User: The target is a bacterial phosphohydrolase.

Target sequence: MRAAVERLWPELEWIENHELREQVTQTWMKAFEASPLDPSDLDEIPFTLLVPDCPATFMEHKRCVVHIARPAAQAMQQFLGKSLEIDLDVVIAGAILADVGKLLEYEKVDGKVVQSERGKSLRHPFTGVALAMSCGVPEQVCHIIAAHACEGDLVKRSTEATIVHHADFMSYLPFKNLAA

Starting minibinder sequence: MTFEEKKREGKRFFNLFVDRFEANLKAGLSPAEAKREARAFTLREMDKIPDPEKLREIFEASFGGGATEAGLAKASPEEILEDIRIGIRVLFRN

Structure prediction before any mutation:
Amino acid sequence: MRAAVERLWPELEWIENHELREQVTQTWMKAFEASPLDPSDLDEIPFTLLVPDCPATFMEHKRCVVHIARPAAQAMQQFLGKSLEIDLDVVIAGAILADVGKLLEYEKVDGKVVQSERGKSLRHPFTGVALAMSCGVPEQVCHIIAAHACEGDLVKRSTEATIVHHADFMSYLPFKNLAA
Amino acid sequence: MTFEEKKREGKRFFNLFVDRFEANLKAGLSPAEAKREARAFTLREMDKIPDPEKLREIFEASFGGGATEAGLAKASPEEILEDIRIGIRVLFRN
């Protein structure tokens, strides 16, 4: 399982804090152990059920989010770092973990991805927080998981959560708009 | 509503839902009935505040799923309640 998670997420090596990197890896391993989905499924299934016949895969979209969030955080550190404290490891870890709860929200039925019964009862931000906390992931990263979707509109997102939220929606909304 | 009022009301209604859901389970309602009653109760309480539409949308997105009675029982409603409480604490800490 570890080798499969590391193959899906080359970006784990971008997390400089080795303890945090291990906690993120363990969270994904634990999610796969509890999921009806295999690591190879994430290369094939659509990244969202909200866009019918979505052409982008789970891993294409989620790796894209990490690749948007990291340079965005670096630019903000460069130009706004006197005024904003930004932890790059927190951004990267939060972006990698943001949708980990989808492994329990989705299942395959007759080769097609549908929302699981558990997913109908509990959306992935809450499931993802529970998984990550059970692996010792720090609260700053768990906040990103909790706040990256619409639920975060009710709170003041941390700077890191704001970056991840917008990176996620920047790569998601074009697909939603094309389907409209 | 101001941002701080929206956050305070959001936290209050998310907690109201989970506390009602748990109380309904303890009162002997089936898991599906417990969730359905808790959701309906929470929505009625939301309609009493000024301008509830955005909060209602977010609440429905989070807790509005139509799980079957058998499916909810298999998903362990006690574990779901615990996960919701943890998520509320992490979400609303800021």

Reply: Every structure and binding outcome here is computed, not measured in an experiment.

User: What happens with Ala70 to Glu and Asn94 to Ser in the binder?

Reply: The calculation favors this design, making it the best so far. At the binder's tail, Asn94 only grazes the target's His143, whereas Ser94 hydrogen-bonds to the backbone of the target's Lys156. Position 70 has no consistent target contact either way. The new bond may help, but the two replacements cannot be separated.

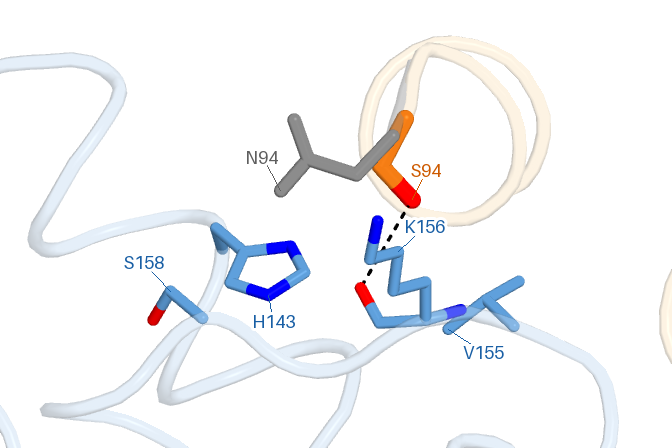
Asn94 to Ser near the target's His143 and Lys156, with the old side chain gray, the new one orange and target residues blue. Here and below, any dashes link polar atoms that lie close in one sampled model; only those that persist from model to model count as bonds in the text.

User: Building on that, what about Lys6 to Tyr and Phe92 to Ile?

Reply: The pair is disfavored and dropped. Tyr6 rests more fully on the target's Leu154 than lysine does. However, Phe92 covers the target's Leu154 and Val155, while the smaller Ile92 just brushes Val155. Losing that hydrophobic cover may outweigh the gain.

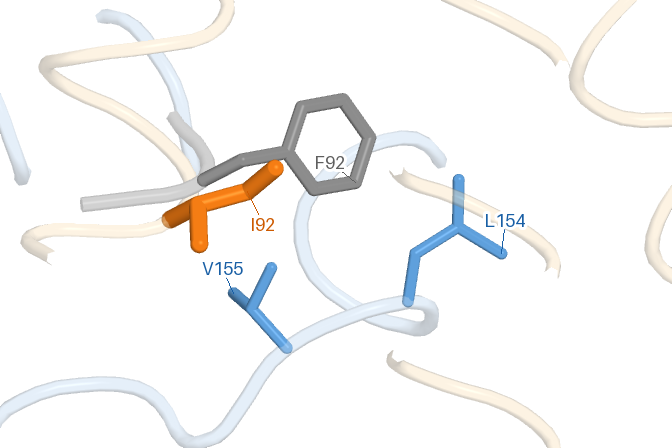
Phe92 to Ile beside the target's Leu154 and Val155.

User: And Asp83 to Glu?

Reply: The calculation is indifferent, so Asp83 stays. Both acids, in the binder's fifth helix, form a salt bridge with the target's Arg118 and touch its Ala130. The longer glutamate also reaches the target's Leu122, but some hydrogen bonds disappear elsewhere. Either length seems to serve.

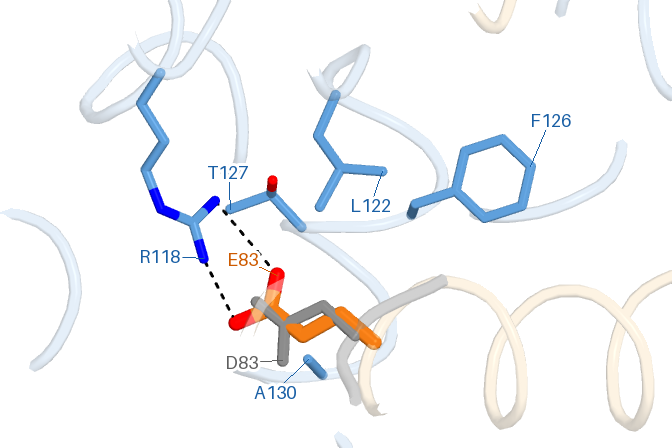
Asp83 to Glu with the target's Arg118, Leu122 and Ala130.

User: How do Gly71 to Arg and Ile84 to Leu fare?

Reply: They are disfavored, and neither is kept. Gly71 hardly meets the target's Glu117; Arg71 forms a salt bridge with it but also brings positive charge near the target's Lys120. Leu84 keeps isoleucine's contact with the target's Leu122 and adds Phe126. Meanwhile, the binder's Phe63 leaves Phe126, and its Gly65 and Thr68 lose backbone hydrogen bonds. Disturbing that loop may cost more than the additions provide.

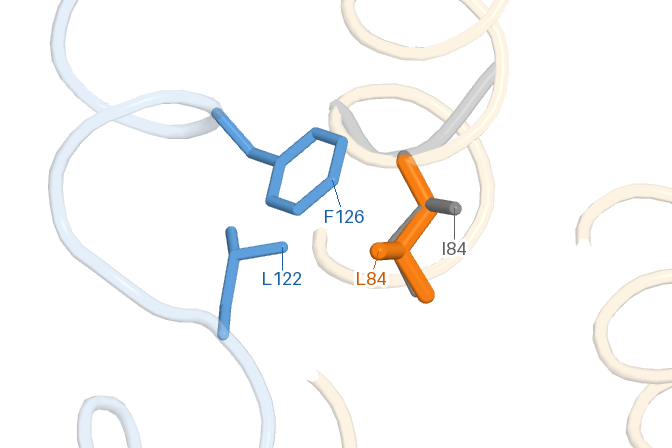
Ile84 to Leu next to the target's Leu122 and Phe126.

User: What about Leu55 to Arg, Ala67 to Lys and Arg93 to Lys?

Reply: The calculation strongly disfavors this design, so it is discarded. No reliable binding arrangement emerges, leaving only the old contacts to interpret. Leu55 lies against the target's Leu154, Ala67 skims its Glu117, Lys120 and Ser121, and Arg93 pairs with its Glu139. Charge beside hydrophobic Leu154 is a plausible problem, though any of the three could be responsible.

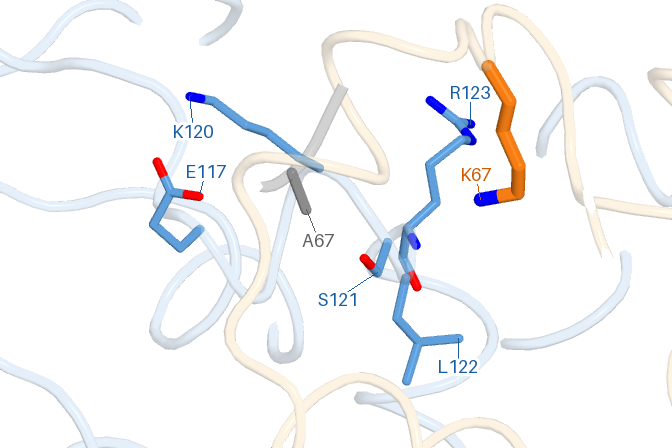
Ala67 to Lys, laid onto the earlier design's pose, near the target's Glu117, Lys120 and Ser121.

User: What does Leu72 to Phe do?

Reply: It is favored, and joins Glu70 and Ser94 in the best design so far. From the fourth helix, leucine scarcely reaches the target's Ser121, while the larger ring settles against it. The binder's Phe3 also gains contact with the target's Leu154, and its Ala61 backbone bonds to the target's Arg123, though other hydrogen bonds are lost. Better filling of the space by Ser121 probably helps.

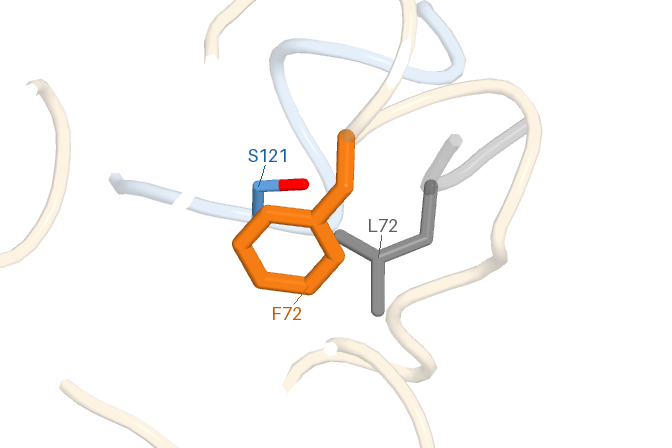
Leu72 to Phe beside the target's Ser121.

User: And Glu70 to Pro?

Reply: This replacement is heavily disfavored, so Glu70 remains. In the best design so far, Glu70 touches the target's Glu117 despite their like charges. Proline gives up that contact, the binder's Thr68 loses a hydrogen bond to Glu117, and its Ala75 leaves the target's Arg118. Proline lacks a backbone NH and restricts the chain, so it may distort the fourth helix.

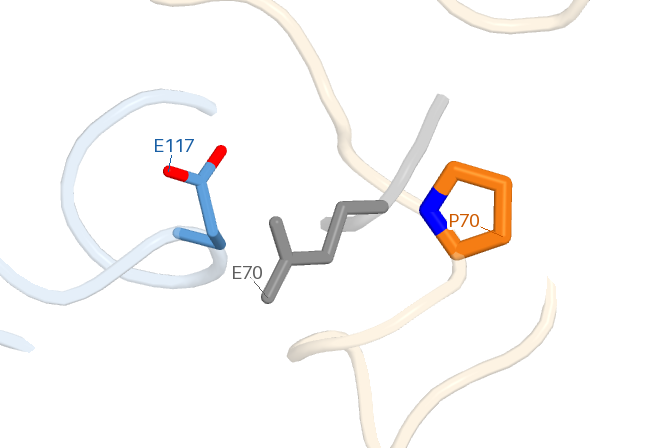
Glu70 to Pro near the target's Glu117.

User: How about Leu55 to Lys, Gly71 to Ala and Ala75 to Leu?

Reply: Together they are strongly disfavored and set aside. The complex cannot be modelled with confidence. Beforehand, Leu55 meets the target's Leu154, Gly71 lies lightly against its Glu117, Arg118 and Ser121, and Ala75 contacts Arg118. Charge at position 55 again accompanies a poor result, but crowding at 71 or 75 is also possible.

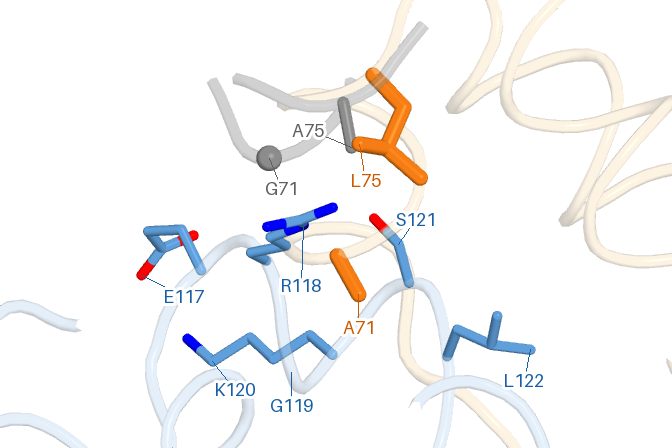
Gly71 to Ala and Ala75 to Leu, laid onto the earlier design's pose, near the target's Glu117, Arg118 and Ser121.

User: What happens with Val90 to Ile?

Reply: The calculation disfavors it by a wide margin, and valine stays. Val90, in the fifth helix, nestles among the target's Val129, Cys142 and His143, with its backbone hydrogen-bonded to His143. With isoleucine, the binder shifts and this position holds no lasting contact. The site appears too snug for one extra carbon.

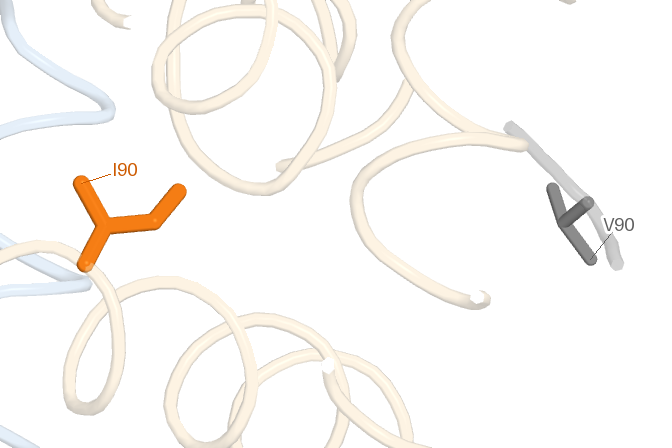
Val90 to Ile, with the old binder laid onto the new pose and no target residue close enough to draw.

User: And Leu55 to Ile with Gly66 to Asn?

Reply: The outcome is essentially unchanged, and neither is adopted. Ile55 touches the target's Leu154 more lightly than leucine, and loop position 66 only grazes the target's Lys120 either way. Position 55 seems to tolerate another hydrophobic residue, even with looser contact.

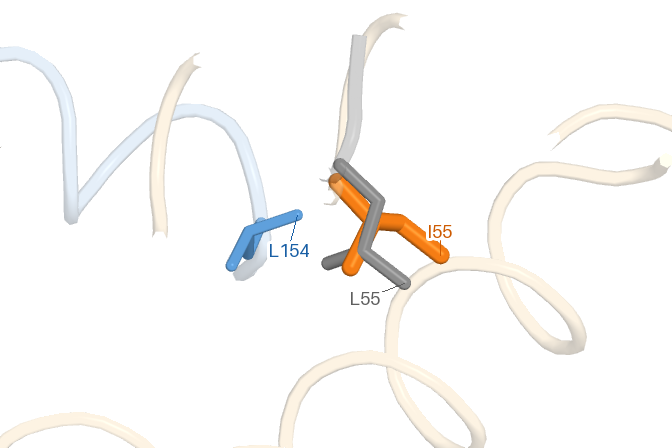
Leu55 to Ile beside the target's Leu154.

User: What about Ser62 to Ala and Glu70 to Ala?

Reply: This design is sharply disfavored and goes no further. Its placement on the target is too uncertain to show new contacts. Alanine removes the hydroxyl through which Ser62 bonds to the target's Glu151, and shortens the side chain that meets the target's Glu117 from position 70. The starting binder docks with Ala70, so Ser62 is the likelier cause, though it is not tested alone.

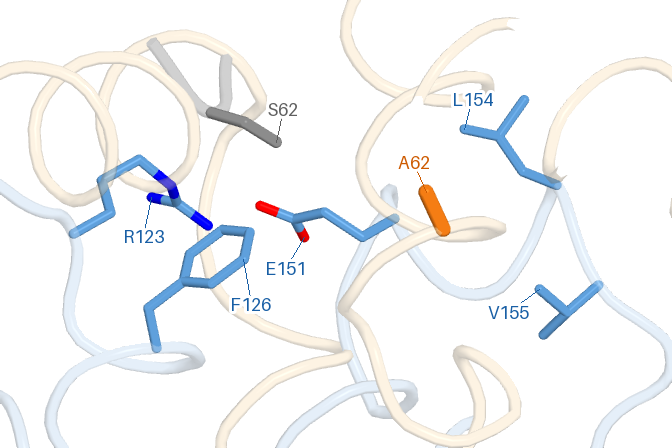
Ser62 to Ala, laid onto the earlier design's pose, near the target's Arg123, Phe126 and Glu151.

User: How do Gly10 to Leu, Glu79 to Ala and Ile84 to Leu compare?

Reply: They are neither favored nor disfavored, so the best design so far stands. Leu10 reaches the target's Leu154, which glycine hardly does, and Leu84 again adds the target's Phe126 to its Leu122 contact. Ala79 forfeits a salt bridge with the target's Arg118. Gains and losses may cancel. Leu84 is tolerated here, which casts suspicion on Arg71 in their earlier pairing.

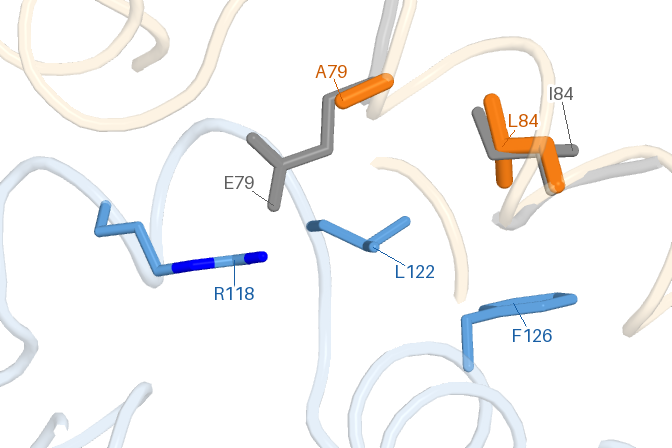
Ile84 to Leu and Glu79 to Ala with the target's Arg118, Leu122 and Phe126.

User: And Phe3 to Glu with Gly71 to Tyr?

Reply: The calculation strongly disfavors the pair, and both are dropped. Phe3, in the first helix, covers the target's Leu154, Val155 and Lys156, while Gly71 sits by its Glu117, Arg118 and Ser121. The binder moves, and neither new residue keeps a stable contact. Charge on a largely hydrophobic patch, bulk in a tight space, or both could explain it.

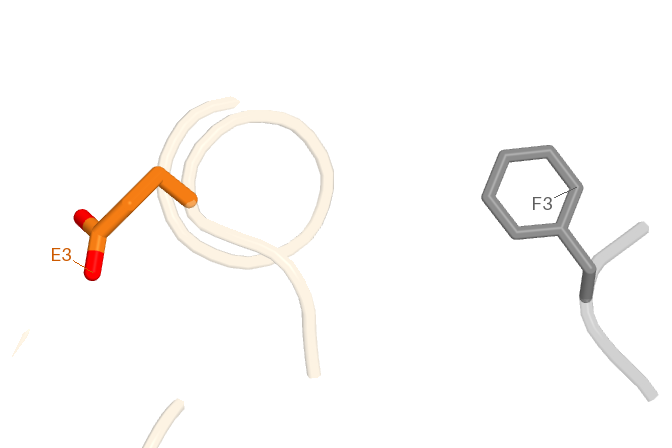
Phe3 to Glu, with the old binder laid onto the new pose and no target residue near enough to show.

User: What comes of Ile86 to Leu and Ser94 to Asn?

Reply: They make no appreciable difference and are not retained. Leu86 extends isoleucine's contact with the target's Met133 to its Val129 and Ala130, without evident benefit. Ser94 has no persistent contact in the best design so far, and Asn94 only brushes the target's Lys156, so serine's earlier hydrogen bond looks dispensable.

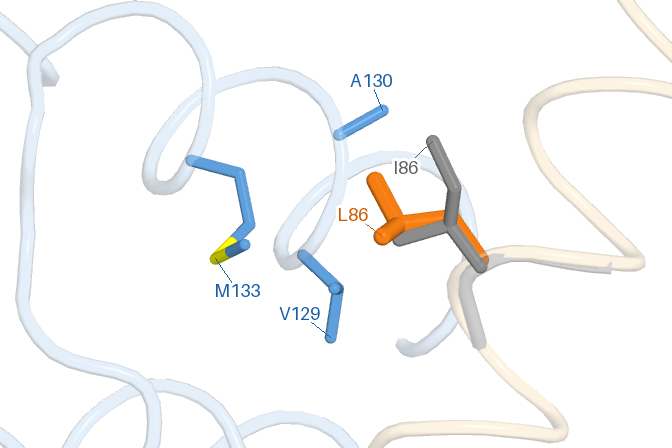
Ile86 to Leu among the target's Val129, Ala130 and Met133.

User: What about Lys35 to Phe, Ala75 to Leu and Ile84 to Ala?

Reply: This combination is favored by the calculation, and all three carry forward. In the second helix, Phe35 trades lysine's hydrogen bonds to the backbone of the target's Lys120 and Ser121 for close contact with Ser121. Leu75 spans the target's Glu117 and Arg118, where alanine meets only Arg118. Ala84 largely withdraws from the target's Leu122. Elsewhere, the binder's Lys7 and Ser62 gain backbone hydrogen bonds to the target's Leu154 and Arg123, respectively. Redistributing bulk may improve the fit, but no single replacement can take the credit.

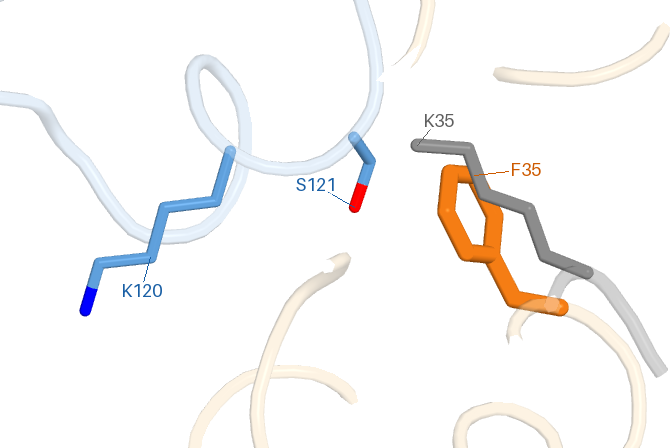
Lys35 to Phe beside the target's Lys120 and Ser121.

User: Which design comes out best, and what does this target want?

Reply: That last design, which is strongly favored over the start and has a confidently predicted interface. It carries Phe35, Glu70, Phe72, Leu75, Ala84 and Ser94.

Final sequence: MTFEEKKREGKRFFNLFVDRFEANLKAGLSPAEAFREARAFTLREMDKIPDPEKLREIFEASFGGGATEEGFAKLSPEEILEDARIGIRVLFRS

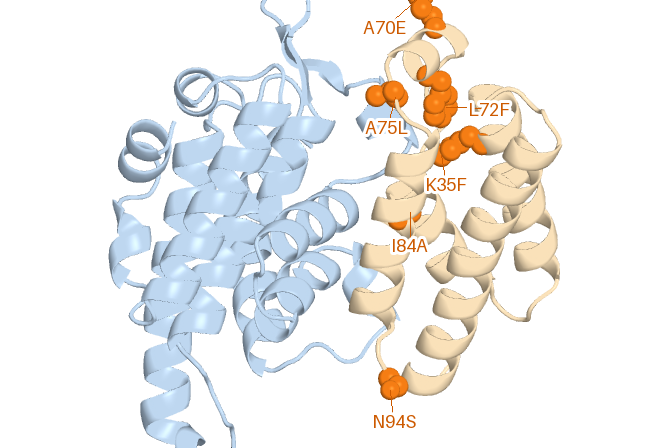
The final complex, with the target pale blue, the binder pale orange and side chains that differ from the start as orange spheres.

The predictions favor hydrophobic cover over the target's Leu154 and Val155, supplied by the binder's Phe3, Phe14, Leu55, Ile58, Leu91 and Phe92. They also favor a compact valine at binder position 90, against the target's Val129 and Cys142. Near the target's Glu117 to Ser121, larger nonpolar residues suit binder position 72 and, together with Ala84, positions 35 and 75, although Phe72 is not among the final design's main contacts.

The best design's polar anchors are the Ser62 hydroxyl bonded to the target's Glu151, an acid at 83 facing its Arg118, and Lys54 and Arg93 paired with its Asp153 and Glu139. The binder's glycines 64 to 66 bond to the backbone of the target's Lys120.

The clearest things to avoid in the binder are isoleucine at 90 and proline at 70. With less certainty, since these come only in combinations, the predictions also argue against charge at 3 or 55, shrinking Phe92, removing the Ser62 hydroxyl and enlarging Gly71.